# Designing a minibinder for a Bacillaceae ferredoxin subunit

The target was a Bacillaceae ferredoxin subunit of nitrite reductase or a ring-hydroxylating dioxygenase, or possibly one domain of it.

Target sequence: MMREVVFKKEDIEPGKMKSASLGKIPVVVCRTKDGEFYAYANRCLHQGAPLSEGALCGDTKRTDIHGNYEYIRDGEILRCPWHGLEYDIKNDGCMLAEPDKKLRSFNVTIEDDHVVVHK

Starting binder: NVEYYEVVLRRGKDRYSVGVEFDVDNEKIEDLMLYRLKPDGSLEYIENGEELLSEKEKRKVIEAILRYLRENQ

Modelled complex:
Amino acid sequence: MMREVVFKKEDIEPGKMKSASLGKIPVVVCRTKDGEFYAYANRCLHQGAPLSEGALCGDTKRTDIHGNYEYIRDGEILRCPWHGLEYDIKNDGCMLAEPDKKLRSFNVTIEDDHVVVHK
Amino acid sequence: NVEYYEVVLRRGKDRYSVGVEFDVDNEKIEDLMLYRLKPDGSLEYIENGEELLSEKEKRKVIEAILRYLRENQ
């Protein structure tokens, strides 16, 4: 299966994600708070957890004030449900802790208000 | 009939997890995703895994799936 129409874009609220399939391949489709769509294989690199059961989160950034942190990029970090590993969904699914490791990515298009995932 | 399977493949001391879209009726691989399977159980996704597996290794994957299917009918 080279492409799959998986649902309407309104079926995923911004900042949320939803499980789907591309043929028989388990995928997770993420919608950032700015409304963009991303898709990855639904398999965490730690122990294979279904990423769709996690959450889209932000990242924390240390400020110039000791012990002070800013919460940034809310809805742009995919957090695994089992052990909290985090992936940068706007940066090809790279693991934050080990950026040379990344999820299998899939292209996403919007066609007549439907989300389409491509191999 | 196409189904999805995950198969462990050994290459010397290295282990791989192969995610396979498998055509059960024609007994062939339609598509695959390749991961290095580390001793701690973690995975490293390998881009272009289809190019890295030999034809002999792909046959081993097919045979593992077919064995699983025979044992679970």

All structures and binding outcomes described here were predicted by computation, not measured in an assay.

## Around the target's arginines

The first trial made the replacement E6R in the binder's first strand, where E6 formed a salt bridge with target R43. For predicted binding, it was highly detrimental, and the starting design remained the template, the best design so far. No reliable binding pose emerged, probably because the two arginines repelled each other.

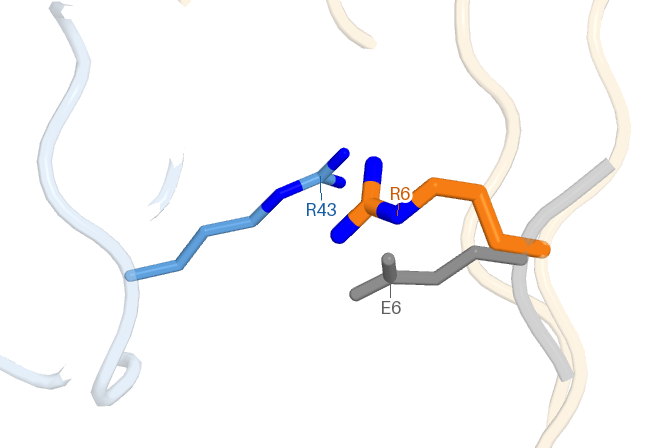
E6R beside target R43, laid onto the earlier design's pose, with the old side chain gray, the new one orange and the target blue. Only one of the repeated predictions is pictured each time, with dashes for its possible hydrogen bonds; the description keeps to bonds found in a majority of the models.

Trial 2 introduced Y45W in the fourth strand, where the tyrosine lay against target R104 and hydrogen-bonded to it. The takeaway was that predicted binding held steady, so the template was kept. Tryptophan lost the hydrogen bond but spread across target K102, L103 and R104, perhaps an even exchange.

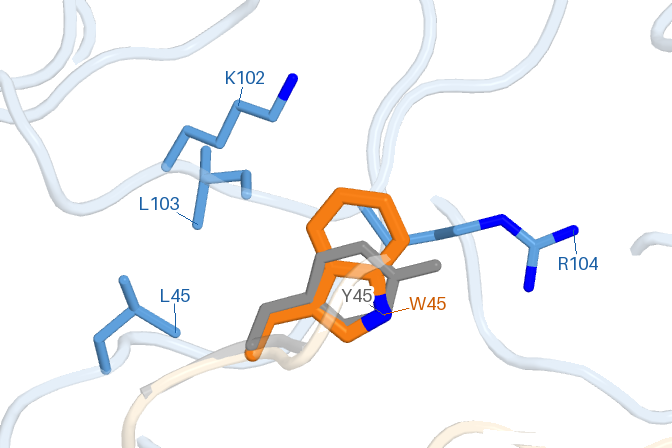
Y45W among target L45, K102, L103 and R104.

Trial 3 combined S17W, D31Q and K38Q. Binder S17 had hydrogen-bonded to target R43, D31 had paired with target K119, and K38 had sat near the like charge of target K101. Carrying all three, the binder was predicted to bind far worse than the template. It could not be placed with confidence. Added bulk or the lost salt bridge may have mattered, but the effects were inseparable.

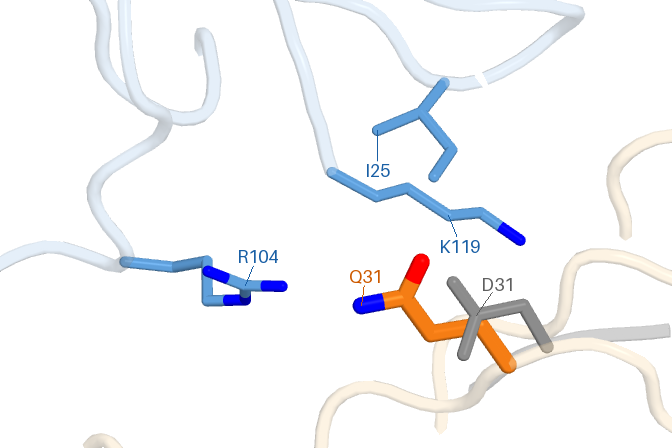
D31Q with target I25, R104 and K119.

Trial 4 made S17D alone, putting an acid in place of the second-strand hydroxyl that bonded to target R43. Its effect was to reduce predicted binding, even though the aspartate formed a salt bridge with that arginine. The cost of stripping water from a charged group may have outweighed the attraction.

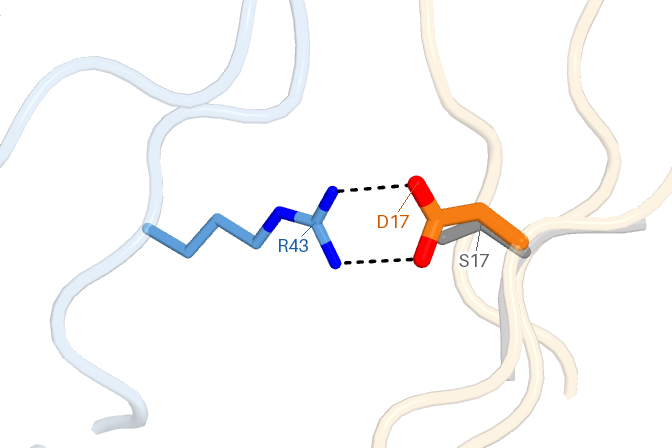
S17D beside target R43.

## The third and fourth strands

Trial 5 tested Y35V in the third strand, where the tyrosine rested on target L45. As far as modelled binding went, the replacement was severely detrimental. No dependable pose was found, suggesting that a short, branched valine could not cover the surface reached by the ring.

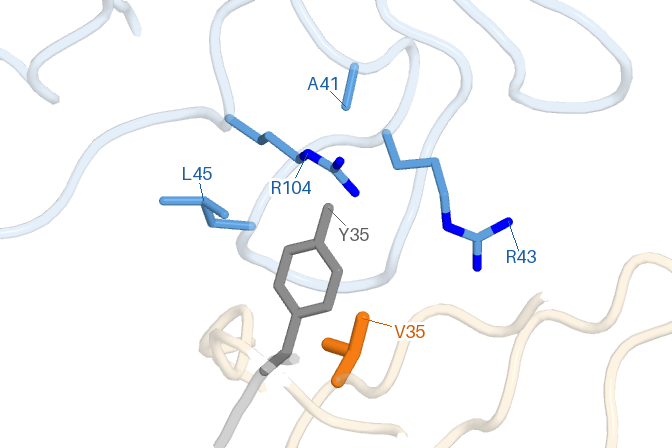
Y35V with target A41, R43, L45 and R104.

Trial 6 brought together K38Y, Y45W and N48D. Binder K38 had been close to target K101 and Y45 had engaged target R104, while N48, in a loop, had no lasting contact. The upshot was that predicted binding improved, and this variant became the template.

Binder Y38 only grazed target K101, W45 covered target K102, L103 and R104, and D48 remained free. Elsewhere, binder D31 gained a salt bridge to target R104, D40 a backbone hydrogen bond to target Q47, and E44 contact with target K101. Since Y45W alone had been neutral, relief of repulsion and a more negative charge facing this basic site were plausible causes, though no single replacement could be credited.

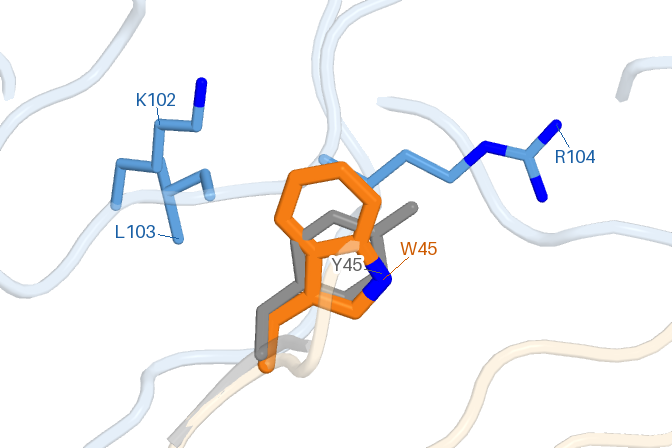
Y45W with target K102, L103 and R104.

Trial 7 made E30L at a third-strand position with no persistent target contact. With this replacement, the binder was expected to bind better than the template, and it took over that role. The leucine made no steady contact either. Binder Y4 gained packing against target I25 and M33 against target A41, while E3 lost its salt bridge to target K24. The benefit was presumably indirect, perhaps a change in how the strands settled.

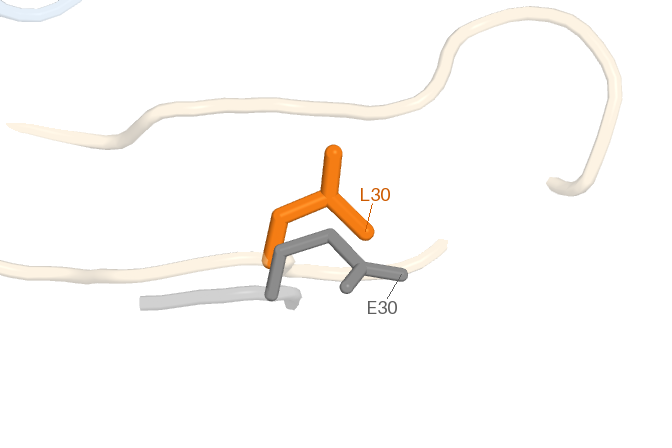
E30L, with no target residue near enough to be drawn.

Trial 8 tested W45L, replacing the ring that spanned target K102, L103 and R104. What this did was weaken predicted binding. Leucine reached only R104, binder D31 lost its contacts with target I25 and R104, and M33 parted from target A41. A broad aromatic side chain seemed to help seat the neighboring strand.

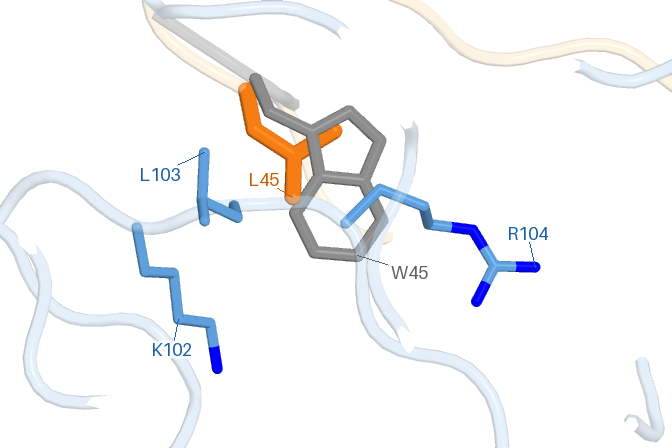
W45L facing target K102, L103 and R104.

Trial 9 introduced Y35R, where the template's tyrosine lay against target R43 and L45. In terms of computed binding, it was strongly detrimental, and no trustworthy pose resulted. Like valine, arginine removed the aromatic ring, and it probably added repulsion from target R43.

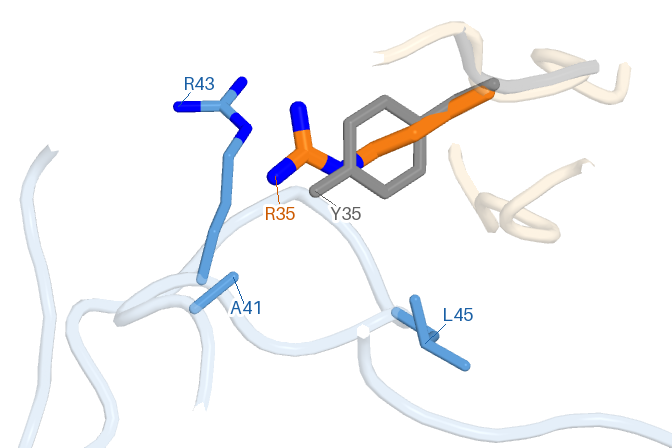
Y35R near target A41, R43 and L45.

## The second and third strands

Trial 10 combined E21D, Y35F and E47K. In the second strand, binder E21 had hydrogen-bonded to the backbone of target K24, lain against target I25 and formed a salt bridge with target K119. Binder Y35 had touched target R43 and L45, and loop residue E47 had paired with target K102. The result was that predicted binding deteriorated sharply.

Aspartate kept only the I25 contact, phenylalanine kept only L45, and lysine found no steady partner. The contacts that binder D31, D40 and E44 had gained in trial 6 also vanished. The loss of several polar links was a likely cause, although the blame could not be apportioned.

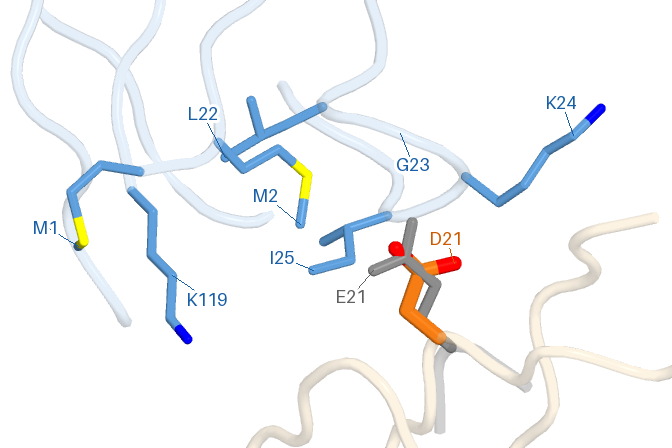
E21D with nearby target residues, including K24, I25 and K119.

Trial 11 made L32E in the third strand, where the leucine merely brushed target R104. Bearing the glutamate, the binder was modelled as binding worse than the template. The new acid likewise only brushed R104, forming no salt bridge. Binder S42 gained contacts with target H46 and E47 with target K102, while M33 lost target A41. These shifts did not clearly explain the decline.

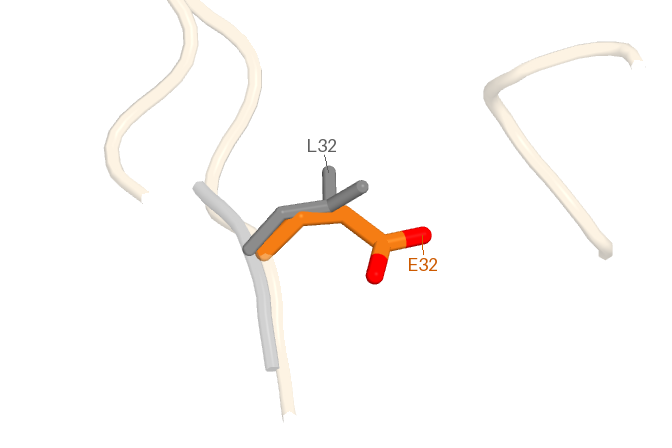
L32E, with no target residue close enough to show.

Trial 12 tested E21T alone, removing the glutamate that linked target K24, I25 and K119. Its effect was to cut predicted binding greatly. Threonine only skimmed target M2, G23 and I25. Binder V2 and M33 lost some packing, and gains at E3 and S42 did not compensate. Glutamate's length and charge were apparently needed to reach both the target's backbone and K119, which also fitted the contacts lost with aspartate.

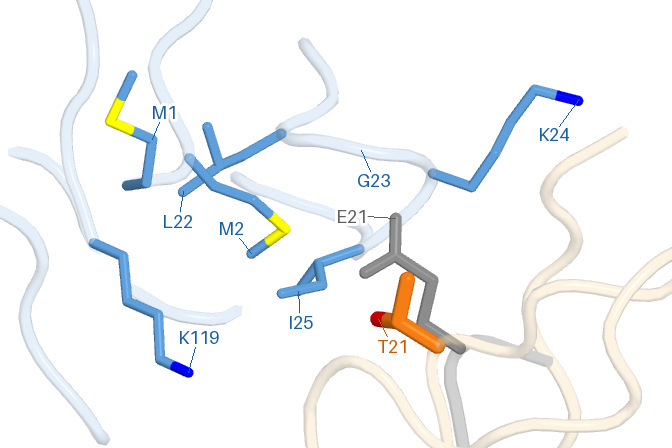
E21T among target residues including M2, G23, K24, I25 and K119.

## Across the binder's strands

Trial 13 joined E3A, M33F and E44V. Binder E3 had scarcely reached target K24, M33 had nestled among target I25, A41 and R104, and E44 had leaned on target K101. For predicted binding, the combination was very detrimental, leaving no credible pose. A rigid ring may have fitted poorly where methionine could bend, or losing two acids may have weakened attraction to the target.

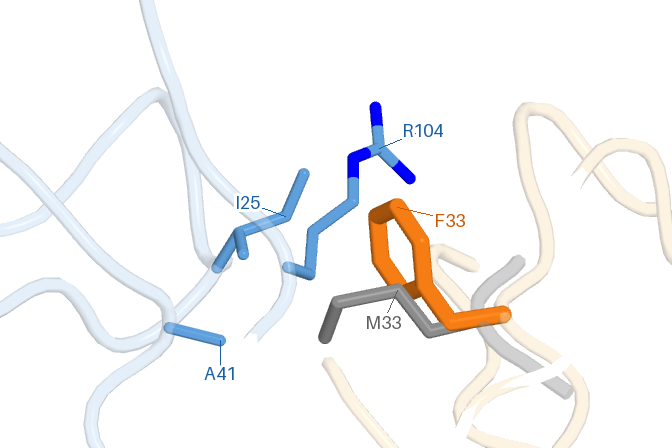
M33F among target I25, A41 and R104.

Trial 14 combined E3Y, G41S and W45Q. Binder E3 had lightly touched target K24, G41 had grazed target H46 and Q47, and W45 had covered target K102 through R104. Here, computed binding deteriorated markedly. Tyrosine remained marginal, serine made a backbone hydrogen bond with target Q47, and glutamine retained only R104. Binder D31 lost its salt bridge to target R104, and D40 its bond to target Q47. The shrunken contact at position 45 recalled W45L, but the other replacements could have contributed.

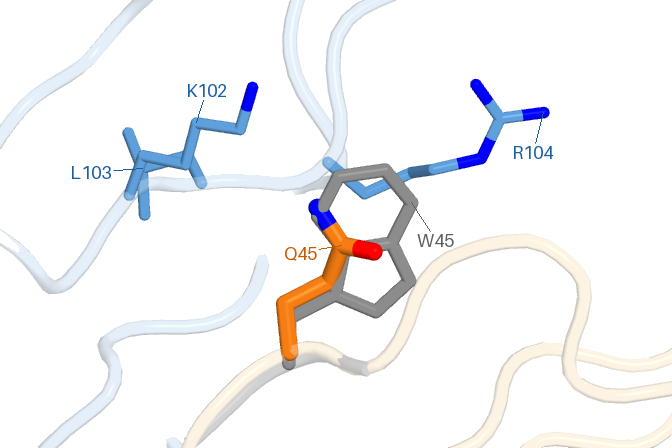
W45Q beside target K102, L103 and R104.

Trial 15 made D31E, lengthening an acid that lay against target I25 and K119 and formed salt bridges with target R104 and K119. Carrying it, the binder was predicted to bind like the template, which was retained. Glutamate preserved the packing but neither bridge, suggesting that exact pairing was dispensable while packing and negative charge remained.

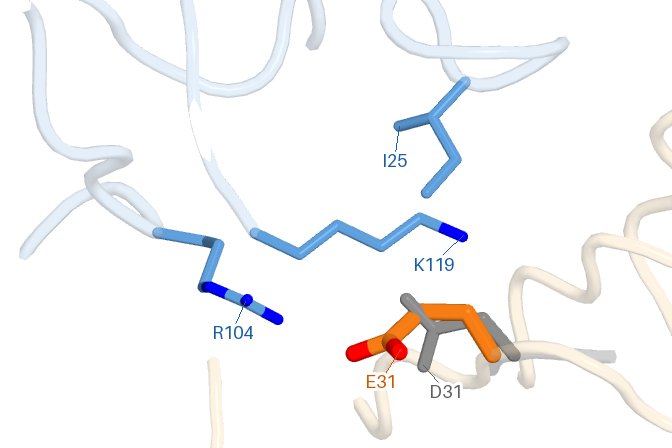
D31E with target I25, R104 and K119.

Trial 16 introduced E6W at the glutamate paired with target R43. This left expected binding essentially as it was, and the template stood. Tryptophan lay against the arginine, while binder E21 gained packing with target K24 and M33 lost it with target I25. Aromatic contact apparently could substitute for the salt bridge, supporting repulsion as the trouble with E6R.

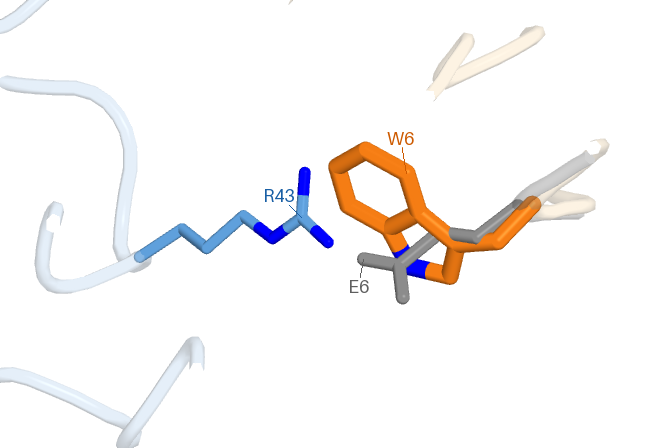
E6W beside target R43.

## The interface as a whole

The best design came from trial 7 and carried E30L, K38Y, Y45W and N48D. It was predicted to bind far better than the start, with a confidently modelled interface.

Final binder: NVEYYEVVLRRGKDRYSVGVEFDVDNEKILDLMLYRLYPDGSLEWIEDGEELLSEKEKRKVIEAILRYLRENQ

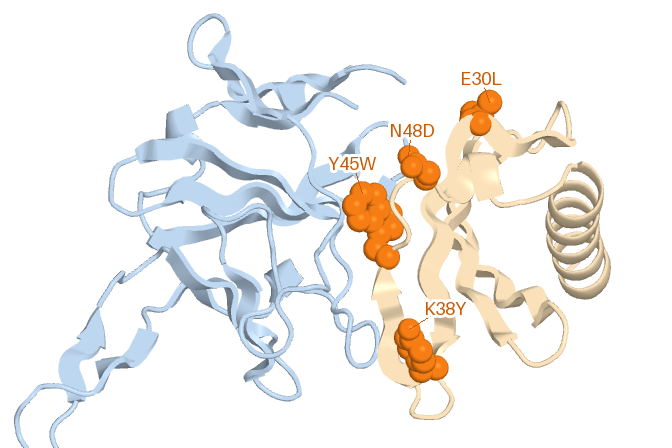
The final complex, with the target pale blue, the binder pale orange and side chains that differ from the start as orange spheres.

The predictions favored a binder that met this basic site with acids and broad nonpolar side chains. The clearest preferences were glutamate at binder position 21, reaching target K24 and K119; tyrosine at 35, over target R43 and L45; and tryptophan or tyrosine at 45, against target R104. Position 31 accepted either acid, and position 6 glutamate or tryptophan. Leucine was preferred to glutamate at 30 and 32 despite little direct contact. Support for keeping binder M33, E44 and E47, and for adopting Y38 and D48, came only from combined replacements.

The predictions disfavored arginine facing target R43 and smaller side chains at binder positions 21, 35 and 45. They also argued against adding acids indiscriminately, since both S17D and L32E weakened modelled binding despite the site's positive charge.